Client: The target is a MarR family transcriptional regulator from Alloalcanivorax.

Target sequence: MNKDTTVGLGLHDVARMLRREFDRRAREQGLTRARWQVLWNLTQREGIHQAALAEIMDVAPISLTRQLERLEQEGLVERRADATDRRRRRVYLTEQAAPALARLRELAMETRRQALDGIAAEDIETLTRVLRRMRANLCQRTDHTEQGE

Starting minibinder: MSLAEIIRRLLRHWRALSESKRRAAFRLFLAFLRGGEEGLGPDESFWYSFFAPFEPPEEDGSDVEYSPEETAEIIRVALLMQRVVRRLREERQ

Predicted structure:
């Protein structure tokens, strides 16, 4: 097995294991993957239409509605009728979501520390740089960074 | 809640932050604005967007880790910044 094959298999396994460990920790705190993904997507897409959010998350609309109802009851999100089409709802985070997001970050840091235990800081920096470059290579198949402005 | 009240809350929480936390909050706010444009799927979002805004790129504070309470303070300010921007856009319409 050559180095290229080992890297691909290793990346896949580690990414899957990191996600499993994080999901296990989050579940112990009452946070399912669907729940934290809603909160995360909203940090970047506040005000998105509810139907569009379901599409981005690739979940059934009814499943997202149930999650949003729970999050709204907890005060973490709010939904508002769209000013231009009152049949559509836009979804927003409240600042009351901050402790939940901080908790999610804490669980992620715990998972990261577990995975990086015993690895030298310079190796971590090298790994990060290599991963960043690999991501850039995969994004350059078409002029995704065309900014000519 | 009125725009004035939101701004007042933002300023109160902002003033309570140290300079390093203010920079982190602003970087997080900018990441929130840009985040969905990078084409990441739901699973990748956790690792690239959720962590990246909190990693100190500066190396004076390269070893600084924020407690959960400090992290919540930073996130709260970033979310309030988003709320102000959203409300300002609504008033211009």
């Amino acid at each position: 097995m050559n180095k290229d094959t080992t890297v691909g298999l290793g990346l896949h396994d580690v990414a899957r294991m990191l996600r499993r460990e994080f999901d296990r920790r989050a579940r112990e705190q009452g946070l399912t993957r669907a729940r934290w993904q809603v909160l995360w997507n909203l940090t970047q897409r506040e005000g998105i239409h509810q139907a569009a959010l379901a599409e981005i998350m690739d979940v059934a609309p009814i499943s997202l509605t149930r999650q949003l109802e729970r999050l709204e009851q907890e005060g973490l999100v709010e939904r508002r009728a769209d000013a231009t089409d009152r049949r559509r709802r836009r979804v927003y985070l409240t600042e009351q979501a901050a402790p939940a997001l901080a908790r999610l970050r804490e669980l992620a840091m715990e998972t990261r520390r577990q995975a990086l235990d015993g690895i030298a800081a310079e190796d971590i920096e090298t790994l990060t740089r290599v991963l960043r470059r690999m991501r850039a290579n995969l994004c350059q198949r078409t002029d995704h960074t065309e900014q000519g402005e | 809640m009125s725009l004035a009240e939101i701004i007042r809350r933002l300023l109160r929480h902002w003033r309570a932050l140290s300079e390093s936390k203010r920079r982190a909050a602003f970087r997080l706010f900018l990441a929130f604005l840009r985040g969905g444009e990078e084409g990441l799927g739901p699973d990748e979002s956790f690792w690239y967007s959720f962590f990246a805004p909190f990693e100190p790129p500066e190396e004076d504070g390269s070893d600084v880790e924020y407690s959960p309470e400090e992290t919540a303070e930073i996130i709260r300010v970033a979310l309030l910044m988003q709320r102000v921007v959203r409300r300002l856009r609504e008033e211009r319409q």

Consultant: Every structure and change in binding described here is predicted, not measured.

Client: In the binder's fourth helix, Arg76 rests against target Glu95, and Gln82 hydrogen-bonds to the backbone of target Thr43. Following Arg76Gln + Gln82Glu, how does binding compare?

Consultant: It is predicted to be far worse, with no reliable pose. Added negative charge may be unwelcome near target Glu95 and Glu46. The starting design remains our template, the best so far.

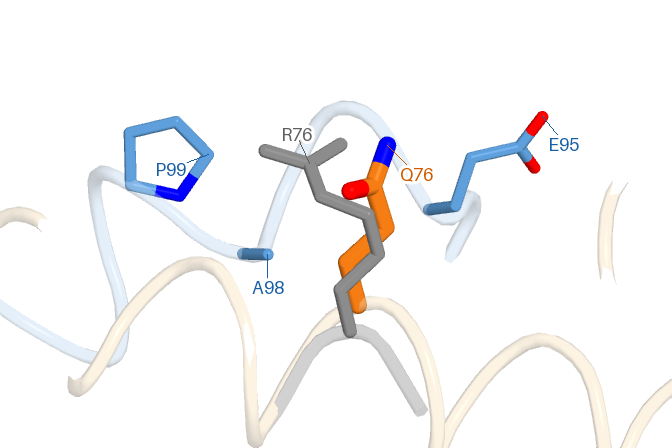
Arg76Gln, with the old side chain gray, the new one orange, and target Glu95, Ala98 and Pro99 blue. In every panel, a dashed line is a polar contact in that particular model; the description keeps to bonds found in a majority of the models.

Client: On that helix, Pro68 grazes target Ala102 and Glu106, while Ile75 nestles against target Ala98, Leu101 and Ala102. What would you expect from Pro68Lys + Ile75Lys?

Consultant: Probably much weaker binding, and no clear docking emerges. Burying lysine in that nonpolar patch is a likely cost.

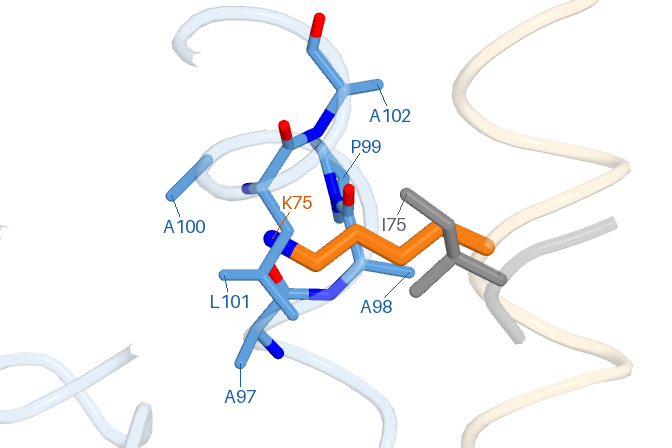
Ile75Lys overlaid on the template pose, near target Ala98, Leu101 and Ala102.

Client: Phe54Trp + Pro68Glu + Gln82Asn revisits two positions and alters a loop residue touching target Arg105. Stronger or weaker?

Consultant: Stronger, by prediction, and this becomes the template. Trp54 still touches target Arg105, Glu68 forms a salt bridge with target Arg103, and Asn82 hydrogen-bonds to target Glu46. The new polar pairings may help, though no mutation is isolated.

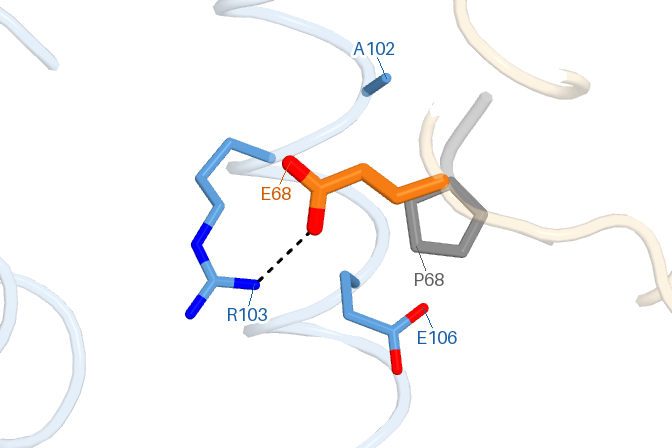
Pro68Glu with target Ala102, Arg103 and Glu106.

Client: In helix four, Leu79 lies against target Leu93, Glu95 and Ala98, while Arg86 pairs with target Glu46 and touches Tyr92. Is the effect of Leu79Arg + Arg86Leu positive, negative or null?

Consultant: Strongly negative in the prediction, leaving no dependable pose. Arginine probably fits poorly into the leucine's largely nonpolar seat.

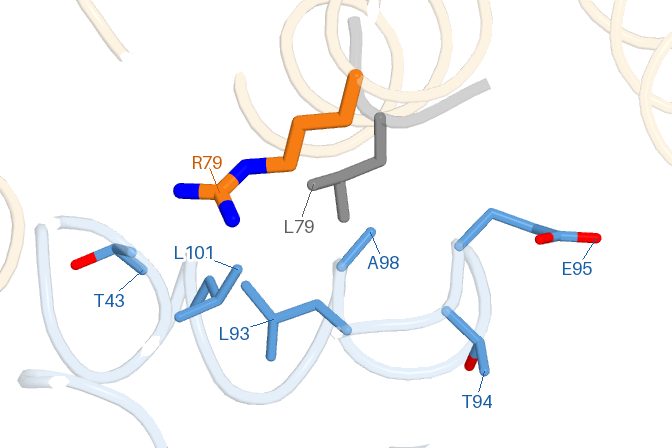
Leu79Arg overlaid on the template pose, near target Leu93, Glu95 and Ala98.

Client: Along that helix, Ala72 brushes target Ala98, Pro99 and Ala102, Arg83 pairs with target Glu78 and Glu95, and Glu90 with target Arg80. How does Ala72Phe + Arg83Lys + Glu90Asp compare?

Consultant: Its modelled binding is worse. Phe72 settles against target Ala98 and Pro99, but those salt bridges vanish, perhaps because lysine and aspartate keep the charges without the reach.

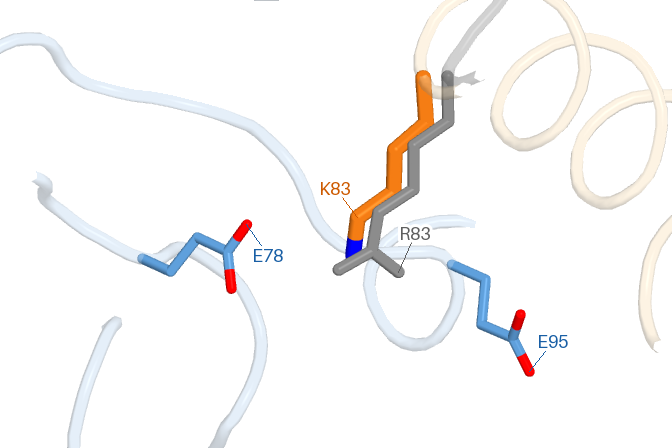
Arg83Lys with target Glu78 and Glu95.

Client: Phe51, in the binder's third helix, contacts target Trp40, Arg105 and Ala108; Trp54 leans on that same arginine. What should Phe51Glu + Trp54Glu do to binding?

Consultant: Probably little, so the template stays. Glu54 has no lasting contact, but Glu51 pairs with target Arg112, which may offset the lost aromatic packing.

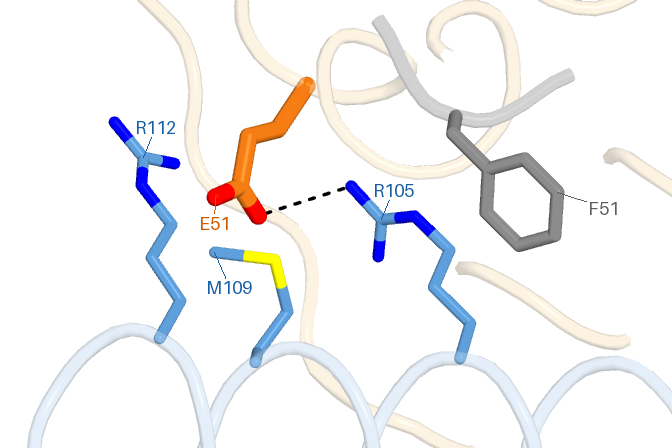
Phe51Glu with target Arg105, Met109 and Arg112.

Client: Ala72Asn + Arg76Tyr replaces the alanine skimming target Pro99 and the arginine against target Glu95. Stronger or weaker?

Consultant: Much weaker, as computed, with no settled placement. Losing positive charge beside target Glu95 could contribute, as with Arg76Gln, but neither mutation comes alone.

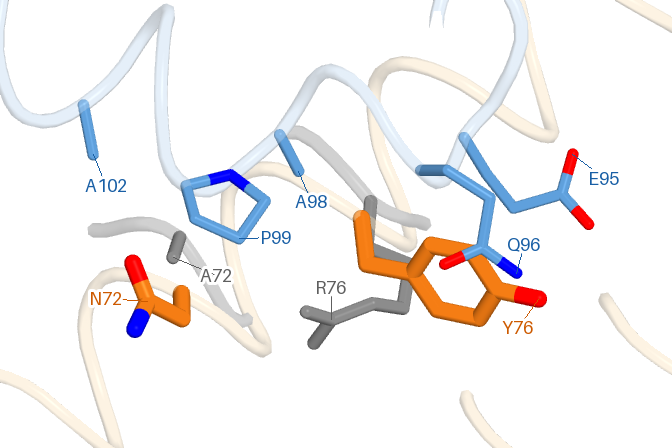
Ala72Asn + Arg76Tyr overlaid on the template pose, near target Glu95, Ala98 and Pro99.

Client: In helix four, Thr71 touches target Ala102 and Arg105, Leu80 touches target Glu95, and Arg87 sits near the like-charged target Arg80. What is the effect of Thr71Asp + Leu80Tyr + Arg87Asp?

Consultant: The predicted effect is sharply negative, without a credible pose. Burying aspartate against target Ala102 or accommodating the bulky tyrosine might be responsible.

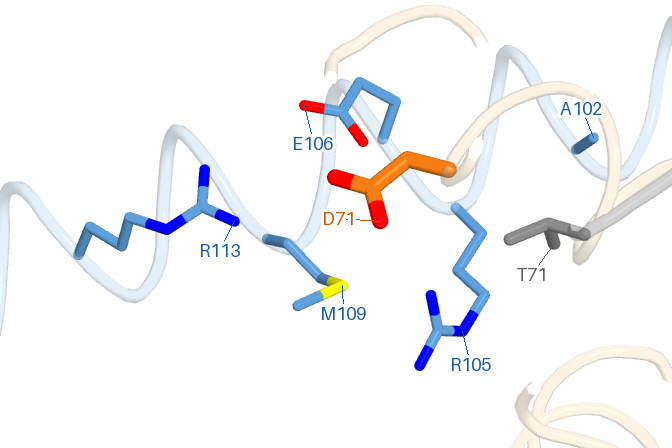
Thr71Asp overlaid on the template pose, near target Ala102, Arg105 and Glu106.

Client: Binder Glu68 pairs with target Arg103, and binder Arg76 and Arg83 both meet target Glu95. How does Glu68Val + Arg76Glu + Arg83Ser compare with the template?

Consultant: It is expected to bind far worse, and its position is uncertain. Removing salt bridges while setting acid beside acid probably spoils the charge match.

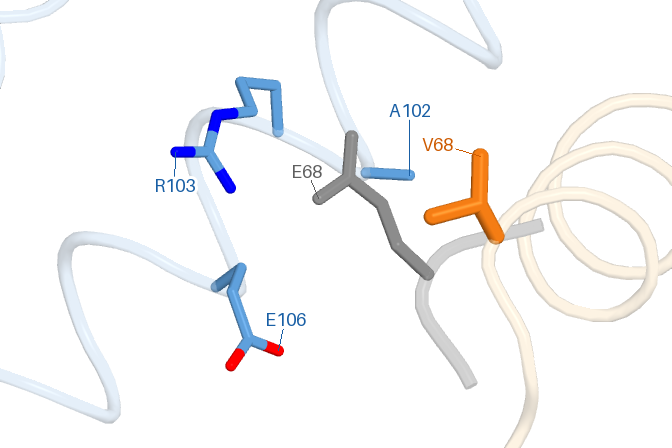
Glu68Val overlaid on the template pose, near target Ala102, Arg103 and Glu106.

Client: Neither Pro42, in a binder loop, nor Ser49, in helix three, holds a stable contact in this template. What might Pro42Glu + Ser49Val do?

Consultant: Probably strengthen binding, and both are carried forward. Glu42 gains a salt bridge to target Arg45 and a backbone hydrogen bond with target Trp40. Val49 lies against that tryptophan and makes a backbone hydrogen bond with target Arg105. Either mutation could help anchor this segment.

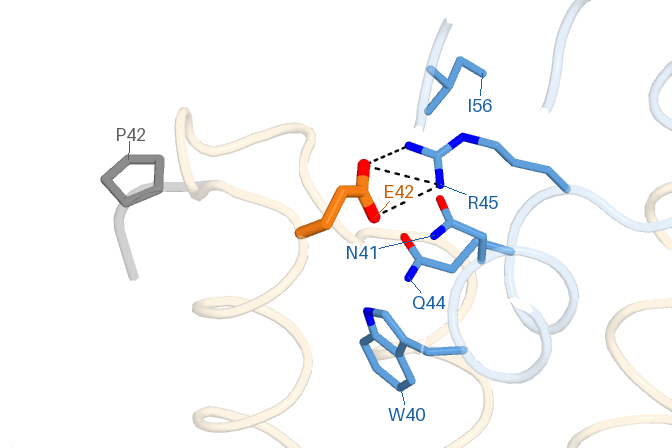
Pro42Glu with target Trp40, Gln44 and Arg45.

Client: Trp47 in helix three touches target Arg19 and Phe22, while binder Arg87 now has no regular partner. Is Trp47Asp + Arg87Glu stronger or weaker?

Consultant: Stronger in the model, making it the template. Asp47 meets target Trp40 and hydrogen-bonds to target Gln44, while Glu87 pairs with target Arg80, a plausible benefit of reversing the charge. The binder also shifts, its Glu42 moving to target Arg132 and its loop backbone bonding to target Gln44 and Arg135, so credit is hard to assign.

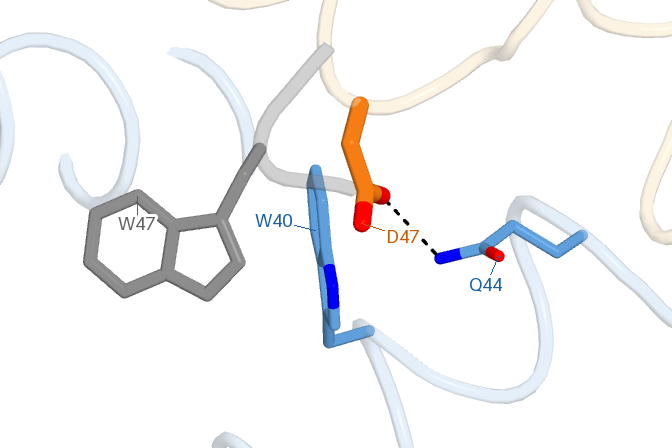
Trp47Asp with target Trp40 and Gln44.

Client: The binder's loop residue Asp43 has no firm contact, and Phe50 in helix three sits against target Trp40, Leu101 and Arg105. Is Asp43Glu + Phe50Met positive, negative or null?

Consultant: Negative, by prediction. Glu43 stays unengaged, and Met50 exchanges target Leu101 for Leu104. A flexible chain may fill this site less well than a ring.

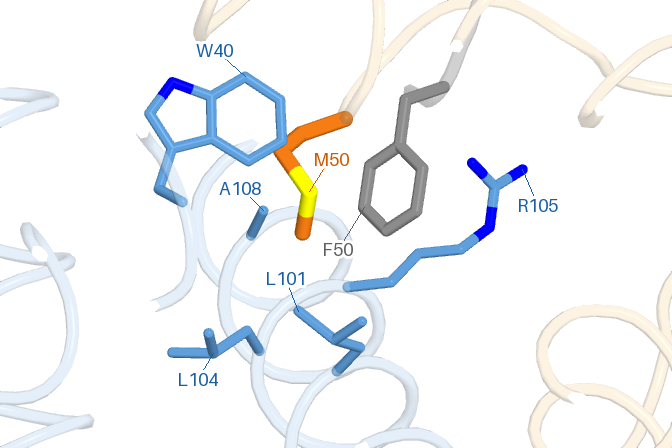
Phe50Met with target Trp40, Leu101, Leu104 and Arg105.

Client: How does Phe32Met + Phe50Met compare, also replacing the second helix's ring against target Thr43?

Consultant: Predicted binding is worse. Met32 only skims target Thr43 and Gln44, and Met50 loses target Trp40. Two weaker mutants sharing Phe50Met suggest that ring matters, without proving it.

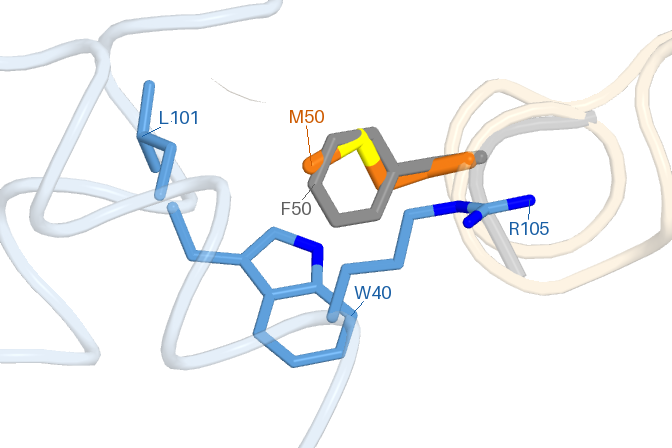
Phe50Met with target Trp40, Leu101 and Arg105.

Client: In helix four, Arg86 pairs with target Glu46 and Glu78, Glu90 pairs with target Arg80, and both contact target Tyr92. What would Arg86Leu + Glu90Arg do?

Consultant: Probably nothing much, and the template stands. Leu86 rests on target Glu46 and Tyr92, while Arg90 faces the like-charged target Arg80. The contacts don't explain this tolerance, but it points to Leu79Arg as the likelier problem in Leu79Arg + Arg86Leu.

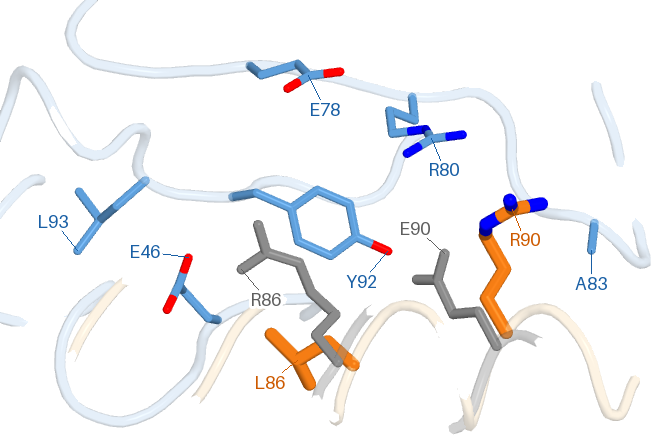
Arg86Leu + Glu90Arg with target Glu46, Glu78, Arg80 and Tyr92.

Client: In the binder's loop, Gly36 bonds backbone to backbone with target Gln44, and Gly41 grazes target Arg135. Binder Asp47 meets target Trp40 and Gln44. Is Gly36Glu + Gly41Lys + Asp47Asn stronger or weaker?

Consultant: Weaker, as modelled. Glu36 keeps the backbone bond, but Lys41 merely brushes target Arg45, and Asn47 target Trp40. The pose moves, shedding loop contacts with target Arg132 and Arg135. The loop may need glycine's flexibility.

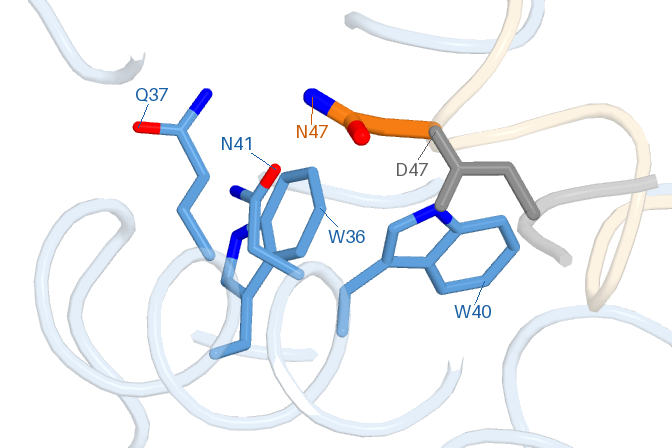
Asp47Asn with target Trp36, Gln37, Trp40 and Asn41.

Client: Phe46 in helix three presses on target Trp40, Thr43 and Gln44, and binder Glu87 pairs with target Arg80. What is the effect of Phe46Asn + Glu87Ile on affinity?

Consultant: The computed effect is very negative. The binder shifts, Asn46 makes just a backbone hydrogen bond with target Trp40, and Ile87 finds no partner. Lost aromatic packing and the missing salt bridge may both count.

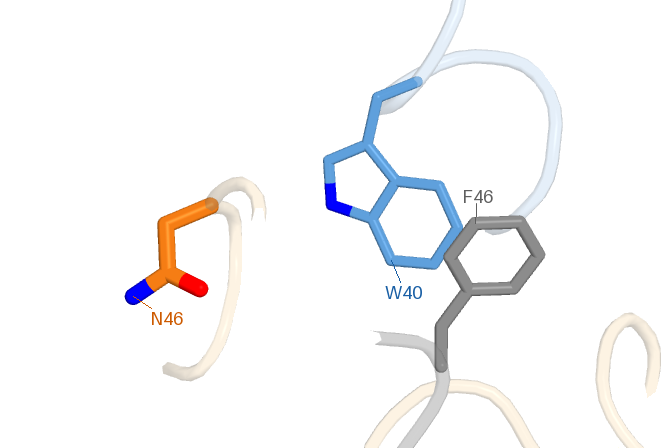
Phe46Asn with target Trp40.

Client: Arg9 in the first helix forms a salt bridge with target Glu95. How does Arg9Gln + Asp47Gly compare, also removing the side chain bonded to target Gln44?

Consultant: It is predicted to bind comparably, so the template is kept. Gln9 disengages and Gly47 hardly reaches target Trp40. Both old side chains seem dispensable, which cautions against crediting Asp47's contacts for the earlier gain.

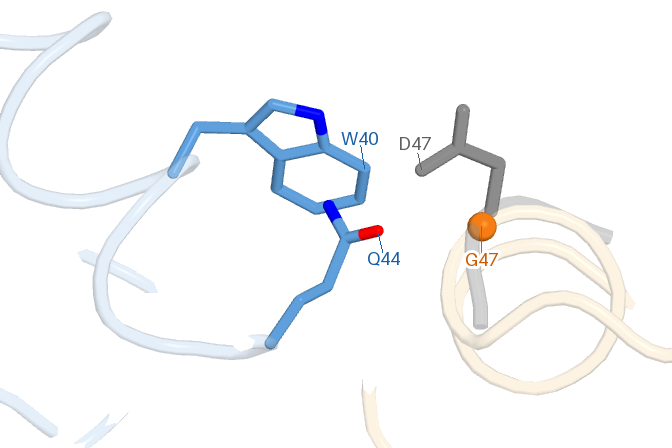
Asp47Gly with target Trp40 and Gln44.

Client: Which design is best overall?

Consultant: The one carrying Pro42Glu + Trp47Asp + Ser49Val + Phe54Trp + Pro68Glu + Gln82Asn + Arg87Glu. It is predicted to bind far better than the start, with a confidently modelled interface.

Its sequence: MSLAEIIRRLLRHWRALSESKRRAAFRLFLAFLRGGEEGLGEDESFDYVFFAPWEPPEEDGSDVEYSEEETAEIIRVALLMNRVVRELREERQ

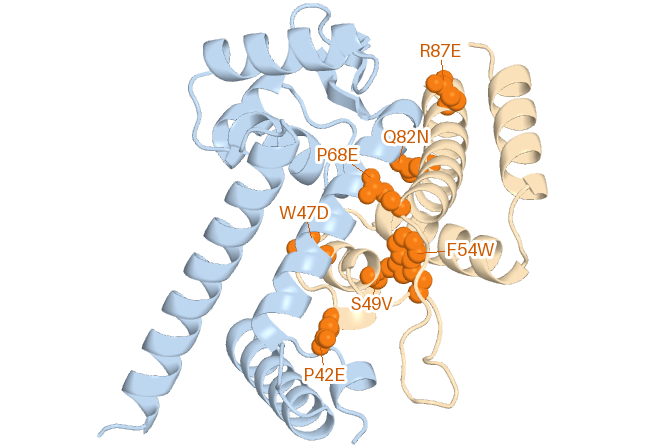
The final complex, with the target pale blue, the binder pale orange and the changed side chains as orange spheres.

Client: What does this target want from a binder?

Consultant: The predictions favor nonpolar Ile75 and Leu79 against the target patch around Ala98, and aromatic Phe46 and Phe50 around target Trp40. Around these, they favor matched charges: Glu68 for target Arg103, Glu87 for target Arg80, Glu42 for target Arg132, and Arg76 and Arg83 near target Glu95.

They disfavor mutants that put charge at binder positions 71, 75 or 79, remove those two rings or two arginines, or replace loop Gly36 and Gly41. Binder positions 9, 47, 51, 54, 86 and 90 look more forgiving. Since the mutations always come in groups, each single-position preference remains an inference.